# Mutations in a minibinder against a Lysobacter Knr4/Smi1-like protein

The target was a Knr4/Smi1-like domain-containing protein from Lysobacter.

Target sequence: MYRARIIDAGLEGHLPIQGLSPKQIADIEAAQGVVVPSAYRDFLLECGESAGLLCNDAEFFYPALKYLKQDLQEILNDDDEDVRGFEFDLPPNALVIGSYQGRQHDYLICDGTNDPPVHRLVIMKGSTQLHESFTYYIARMIGSYQKAQQDS

Starting binder sequence: SRERRERYLAFLRAQLEAYEAGFEQPMNLFDPDGDDDGGEQRLYSPNDPEKRRLLEAEIARVEAYLASR

Co-folded model of the target and the binder:
């Protein structure tokens, strides 16, 4: 499913497209204190270790996924002067799925929904609902990386 | 914490090493020079010359944090 879409978009780039074991997914669940939604679990099983060029520039894969939530919580607790004065209460049932340079963090709310919306927190600016579902978010990301690759 | 910054620095250095070895990939990077509001993330094309400058700037920023302690 995801593998074929990544390849068809020209995003393999001679890089592996590799999923996680159920044990690695359980490690993420334990580290972030959540149950992984089924749509995101499907992505992790196919691509959770690597996804070719897709999001290869971001902290988006295992083992980084074990640290993304605690790293964001450290940032939000005014760990250094970059975030002084910014306040945000990350929901306890948030699952952080991606981080871009510690400034932009994508997360899901794990409330039993199978294909939950994706939220984007931008440090110093706040959080918005970026996309209505995880599956739509991934489709949009594939499209964005495909366009950037074609514009080379 | 120091461990978080060191993990991130290792990630960034691996990205720069791949770029220096000729690996071209799309990259989301923040441009600090756009910055009254913390800059804007953009997805840069594989061969955009700004990628190196922005990646080196971010590495230098993290190195400065680590050195200030």

All structures and binding outcomes described here were predicted by computation, and none was measured in an assay.

## L43A

The L43A variant was disfavored by the calculation, and the starting design was kept. Leu43, on the binder's second strand, had rested against Ser144, Tyr145 and Ala148 of a target helix. Alanine reached only Tyr145, and the binder's Phe23 also left the target's Leu15 and Leu53. A methyl group was probably too small to cover this partly nonpolar helix face.

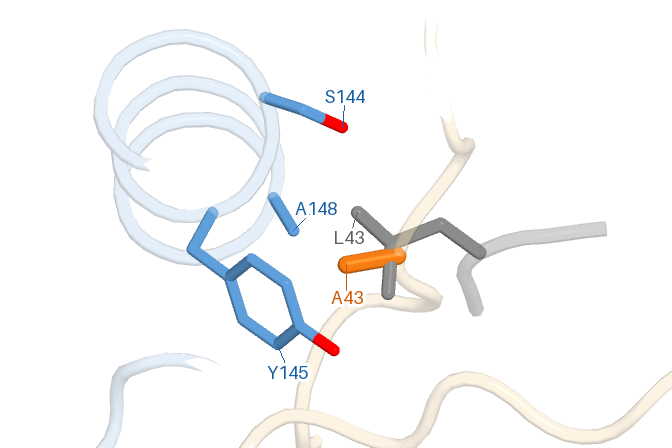
L43A beside target Ser144, Tyr145 and Ala148, with the old side chain in gray, the new one in orange and target residues in blue. These views use one predicted model apiece and draw its polar contacts as dashes; some don't hold up in repeat predictions, and the text doesn't count them.

## F30H

F30H brought a predicted gain and became the best design so far. In a binder loop, Phe30 had lain against the target's Gln101 and Arg103, with its backbone hydrogen-bonded to Gln101. Histidine preserved that bond and the Arg103 contact but gave up the packing on Gln101. A smaller, more polar ring may have suited these polar neighbors, although new contacts elsewhere, including binder Gln25 against target Asp57, could also have contributed.

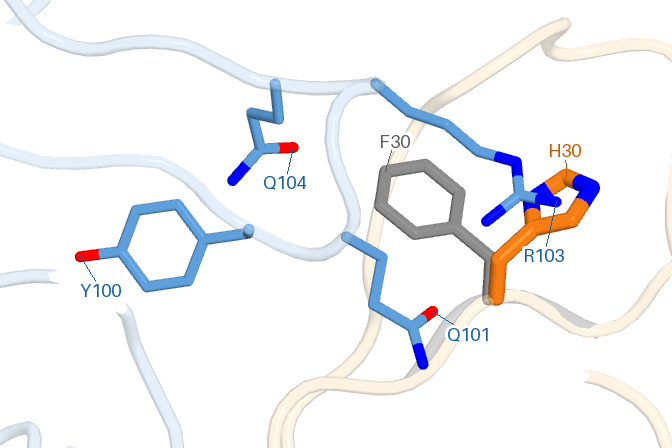
F30H with target Tyr100, Gln101, Arg103 and Gln104.

## R4Q

With R4Q, the design was expected to be a much weaker binder, so arginine stayed. Arg4, in the binder's first helix, had lain along the target's Asp71 and Ile75 and formed a salt bridge with Glu74. Glutamine retained the packing but not the bridge, and the distant pairing of binder Glu40 with target Lys125 also broke. The shorter side chain may have covered this patch less well; the cost could not be assigned to charge alone.

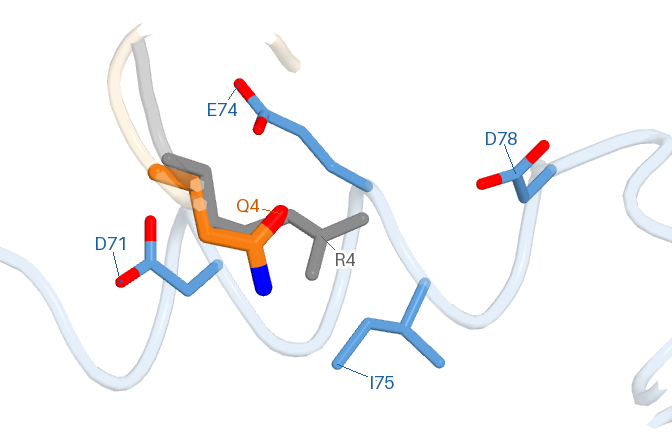
R4Q with target Asp71, Glu74, Ile75 and Asp78.

## P26F

The calculation disfavored P26F, which was not retained. The binder's loop residue Pro26 had sat against target Tyr145 and Ala148. Phenylalanine extended this contact to Leu11, Leu53, Asp57 and Gln149, and its backbone bonded to Asn56, but binder Phe23 lost its place on target Leu15 and Leu53. The new ring apparently competed with an existing hydrophobic contact, and removing proline may also have loosened the loop.

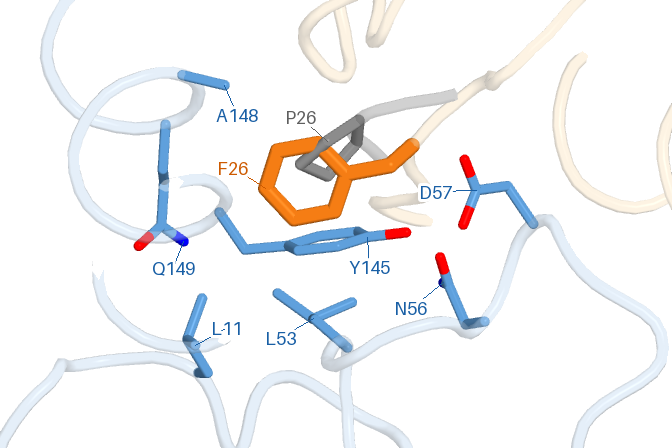
P26F among target Leu11, Leu53, Asn56, Asp57, Tyr145, Ala148 and Gln149.

## L29N

L29N gave a predicted loss and was set aside. Leu29, on the binder's first strand, had only grazed the target's Gln101, and asparagine made no lasting contact. Yet the binder shifted on the target, and its Phe23 again came away from Leu15 and Leu53. Leucine may have supported the binder's own structure, a role that asparagine, polar and less suited to strands, would fill poorly.

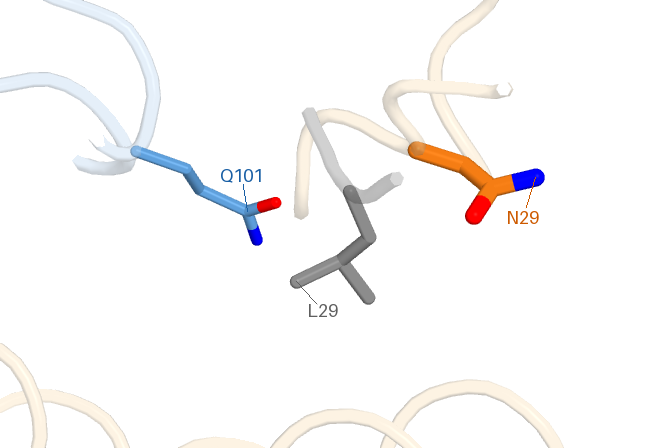
L29N near target Gln101.

## G38Y

The G38Y variant was favored by the calculation and replaced the best design so far. Gly38, in a binder loop, had only brushed target Lys125. Tyrosine reached Asp82, Val83, Arg103, Ile123 and Met124 of the target, while its backbone formed a hydrogen bond with Arg103. The added packing plausibly helped, though replacing a flexible glycine may itself have steadied the loop.

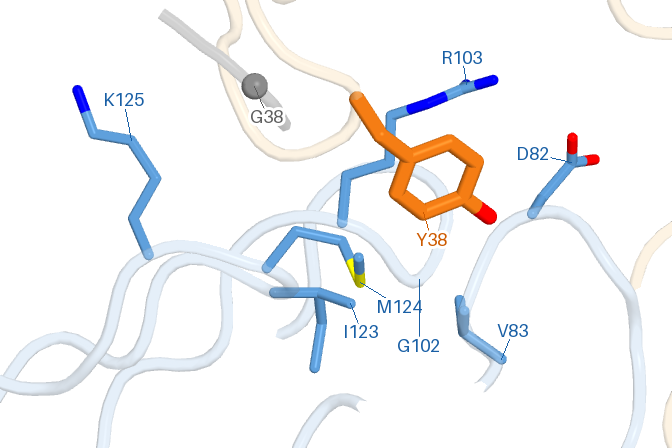
G38Y with target Asp82, Val83, Arg103, Ile123, Met124 and Lys125.

## S45N

A large predicted loss followed S45N, and serine was kept. The binder's loop residue Ser45 had made only glancing contact with target Ala148, Asp151 and Ser152. Asparagine held none of these steadily, and the binder moved, losing interactions as far away as the salt bridge from its Arg5 to target Asp78. The small local change did not explain so large an effect, though the loop may have needed a compact side chain.

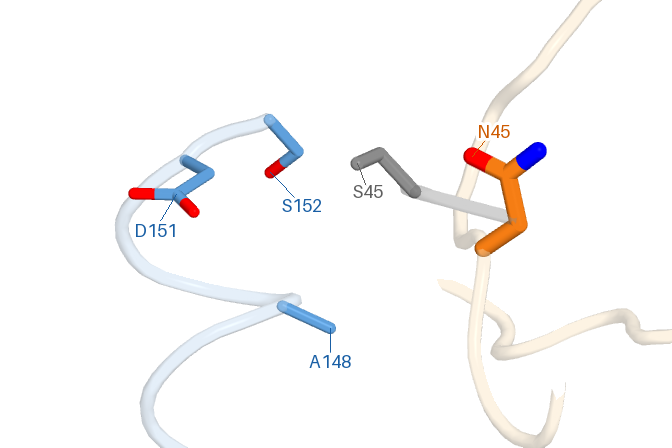
S45N near target Ala148, Asp151 and Ser152.

## L29F and Q41L

Together, L29F and Q41L were strongly disfavored by the calculation, and neither was carried forward. Phenylalanine at binder position 29 remained at the fringe of target Gln101, as leucine had. The binder's loop residue Gln41 had touched target Tyr100, Gln101, Arg103 and Gln104, with a hydrogen bond to Gln101. Leucine lost that bond and touched only Tyr100 and Gln101. Either the extra bulk on the strand or its combination with the reduced loop contact could have been responsible.

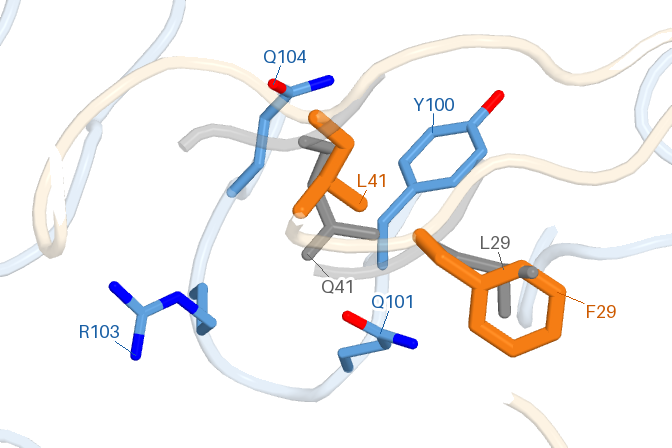
Q41L and L29F with target Tyr100, Gln101, Arg103 and Gln104.

## R7Y and Q41L

Pairing R7Y with Q41L left predicted binding about the same, and the best design so far stood. Arg7, in the binder's first helix, had packed against target Tyr67 and paired with Asp71, whereas tyrosine merely skimmed Glu59. Binder Arg4 took over both of those partners and released Glu74, which may have compensated. Leu41 again lacked the hydrogen bond to target Gln101 but lay against Tyr100, Arg103 and Gln104. Q41L was therefore tolerable in this setting, casting suspicion on L29F in the previous pair without isolating it.

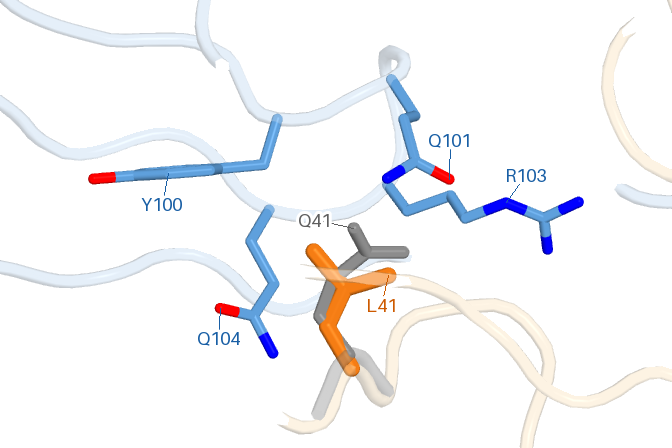
Q41L with target Tyr100, Gln101, Arg103 and Gln104.

## Q25K and P26T

The variant carrying Q25K and P26T was expected to be a far weaker binder and was dropped. In the binder loop, Gln25 had hydrogen-bonded to target Asn56 and touched Asp57; lysine lay against Gln149 instead. Pro26 had covered target Tyr145, Ala148 and Gln149, of which threonine retained only Ala148. The binder also shifted. Losing a polar anchor and a rigid residue together probably disturbed the loop, but their separate effects were unknown.

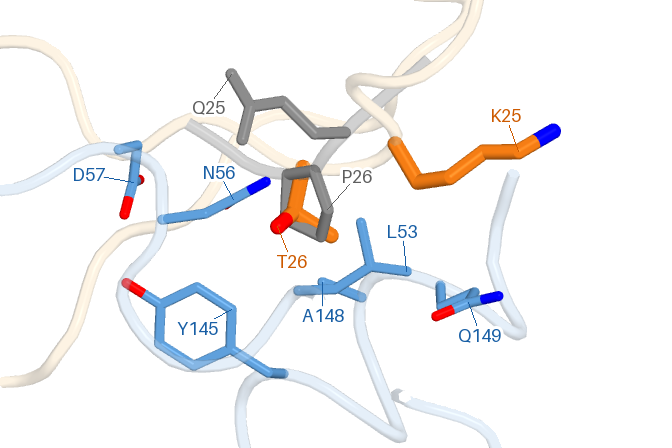
P26T and Q25K with target Leu53, Asn56, Asp57, Tyr145, Ala148 and Gln149.

## E40T

E40T produced a large predicted loss, so glutamate remained. The binder's loop residue Glu40 had packed against target Lys125 and formed a salt bridge with it. Threonine, short and neutral, scarcely reached the lysine. Nearby, binder Tyr38 lost its contacts with target Asp82 and Val83 and its backbone bond to Arg103, suggesting that the charge pair had helped position the whole loop.

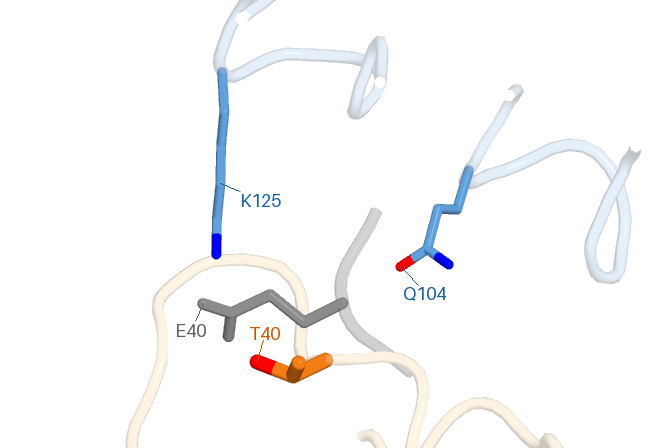
E40T with target Gln104 and Lys125.

## R5L and G39K

The calculation strongly disfavored the combination of R5L and G39K, and both were discarded. Arg5, in the binder's first helix, had formed salt bridges with target Asp78 and Asp80, while leucine found no stable partner. Binder Gly39 had made a backbone-to-backbone hydrogen bond with target Ile123; with lysine there, the loop's backbone bonded to Arg120 instead, and the binder sat differently. Lost charge pairing, an altered loop shape or both could have caused the decline.

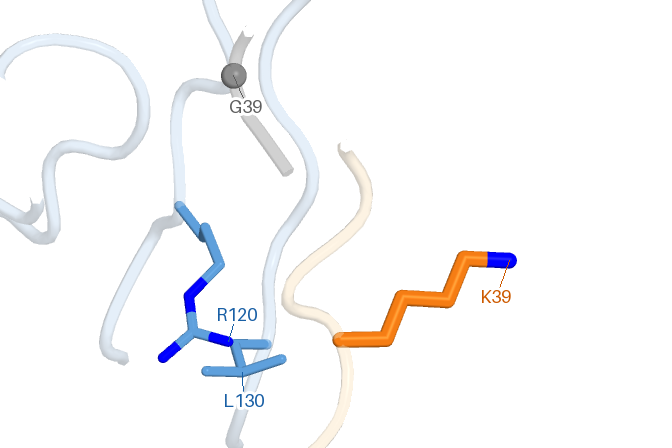
G39K near target Arg120 and Leu130, with the old binder superimposed on the new pose.

## E40M and L43I

Combining E40M with L43I led to a large predicted loss, and neither mutation was adopted. On the binder's second strand, Ile43 touched the same target residues as leucine: Ser144, Tyr145 and Ala148. Met40 abandoned target Lys125 for Tyr100, Gln101, Arg103 and Gln104, although binder Asp36 picked up a salt bridge to the lysine. Given the E40T result, removing Glu40 was the likelier cause, but a cost from isoleucine's different branching could not be excluded.

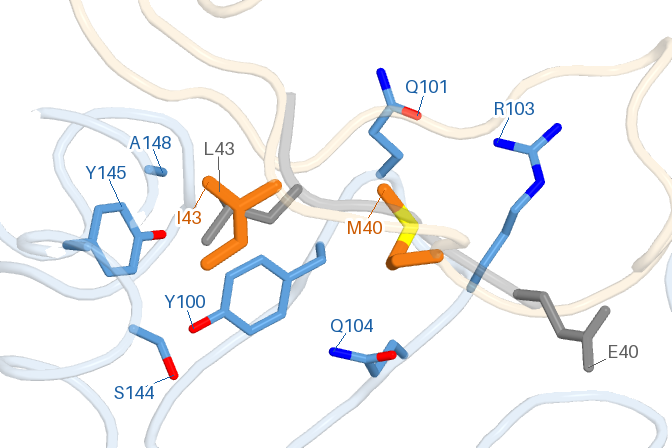
E40M and L43I with target Tyr100, Gln101, Arg103, Gln104, Ser144, Tyr145 and Ala148.

## Y8L and Y38E

Y8L with Y38E yielded a predicted gain, and both mutations entered the best design so far. In the binder's first helix, Leu8 still packed against target Gln101 but lacked tyrosine's hydrogen bond to its backbone. Glu38 gave up all of Tyr38's contacts, including those with target Val83, Ile123 and Met124. Meanwhile, binder Asn28 and Glu58 gained interactions with Gln101, and the backbone bond from binder His30 to it disappeared. A better fit around Gln101 was possible, but the contacts did not clearly explain the gain, and neither mutation could be credited alone.

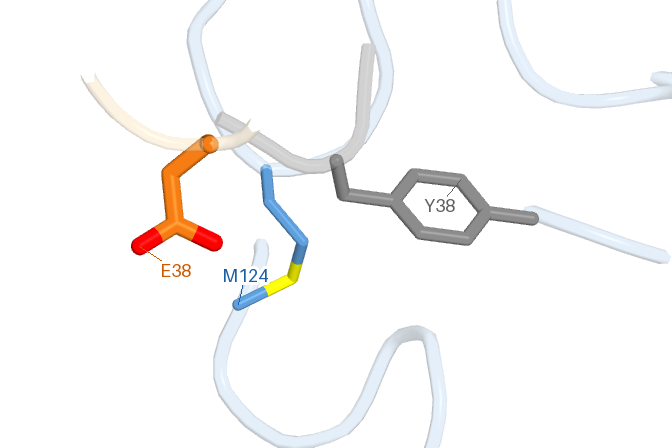
Y38E near target Met124, with the old binder superimposed on the new pose.

## F11Y and F23P

The F11Y and F23P variant was expected to be a weaker binder and was not kept. Phe11, in the binder's first helix, had lain across target Asp57, Ala58 and Glu59. Tyrosine hydrogen-bonded to the backbone of Asn56 and Asp57 but packed only against Asp57. In the binder loop, Pro23 lost phenylalanine's contacts with target Leu15 and Leu53, though binder Glu24 and Gln25 moved onto Leu53. The new interactions apparently did not repay the lost aromatic packing at the two sites.

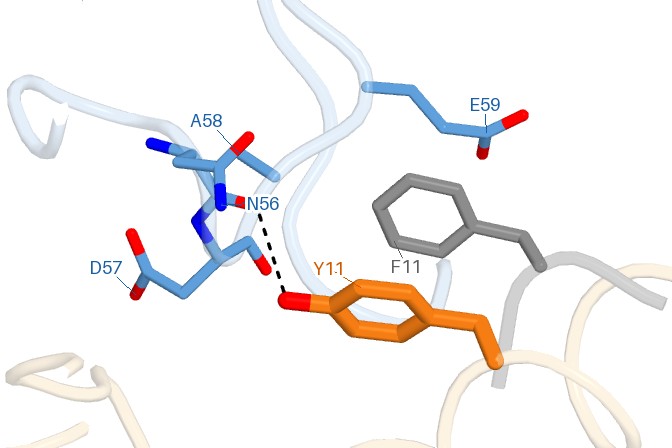
F11Y with target Asn56, Asp57, Ala58 and Glu59.

## R4Y

R4Y made essentially no difference to predicted binding, and arginine was retained. Tyrosine preserved the packing of binder position 4 against target Asp71 and Ile75 but lost the salt bridges to Glu74 and Asp78. Tyr65, in the binder's second helix, gained a hydrogen bond and packing with Asp78. Positive charge was thus dispensable in this background. Compared with the earlier glutamine, a larger side chain and a substitute partner for Asp78 may have made up for its absence.

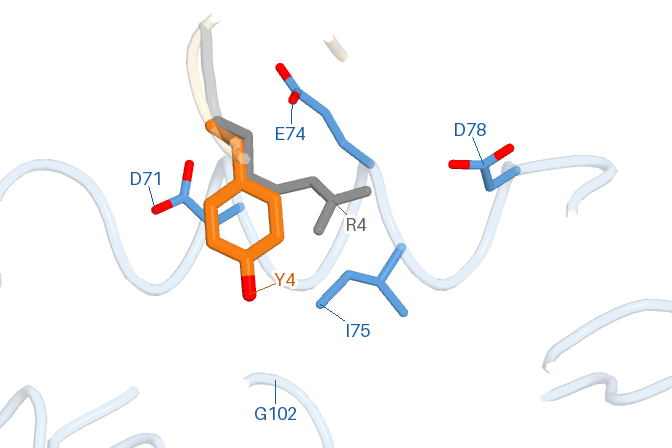
R4Y with target Asp71, Glu74, Ile75 and Asp78.

## L8H

L8H was strongly disfavored by the calculation, leaving leucine in place. Histidine at this binder helix position kept the packing against target Gln101 and added a hydrogen bond to its backbone. However, binder Arg61 lost its own bond to that backbone, and binder Glu58 no longer packed against target Arg103. The polar ring may have competed with the second helix for this site, so that its new bond was an exchange at best.

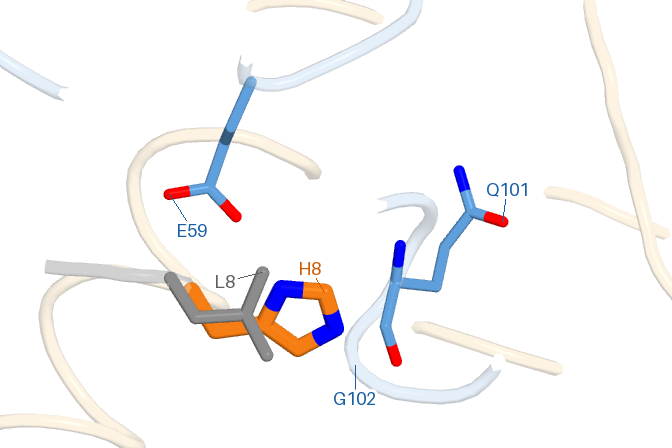
L8H with target Glu59, Gln101 and Gly102.

## The resulting design

The best design overall came from the Y8L and Y38E variant and differed from the start by Y8L, F30H and G38E. It was expected to be a much stronger binder than the starting design, and its interface was modelled with confidence.

Final binder sequence: SRERRERLLAFLRAQLEAYEAGFEQPMNLHDPDGDDDEGEQRLYSPNDPEKRRLLEAEIARVEAYLASR

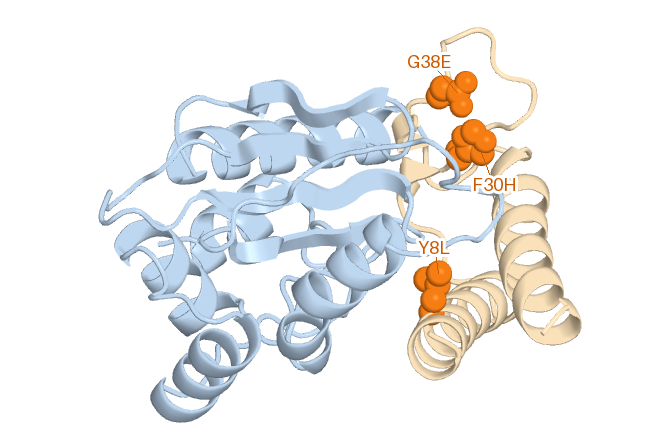
The final complex, with the target in pale blue, the binder in pale orange and the side chains that differ from the start as orange spheres.

## What the predictions favored for this target

The predictions favored nonpolar coverage at separate sites: binder Leu43 on the target helix bearing Tyr145, Pro26 beside it, Phe23 on target Leu15 and Leu53, and Phe11 across target Asp57 to Glu59. Between these sites, binder Gln15, Gln25 and Asn28 supplied hydrogen bonds around target Asn56 and Asp57, although Gln15 and Asn28 were never varied. Near target Gln101 and Arg103, the preferred design had leucine at binder position 8 and histidine at 30, with Glu58 and Arg61 contributing from the second helix.

Among the charge pairs, binder Glu40 with target Lys125 had the clearest support. Binder Arg4, Arg5 and Arg7 complemented the acidic stretch from target Asp71 to Asp80, but not every bridge was needed, and position 4 accepted tyrosine though not glutamine. Position 38 appeared in favored designs as both tyrosine and glutamate, so direct contact there was optional.

The calculations argued against shrinking Leu43, neutralizing Glu40, replacing Pro26 or putting histidine at position 8. They also favored keeping Leu29 and Ser45, whose sparse contacts understated their apparent importance. Extra contacts at a mutated residue were no guarantee of a predicted gain, particularly when neighboring binder residues lost theirs.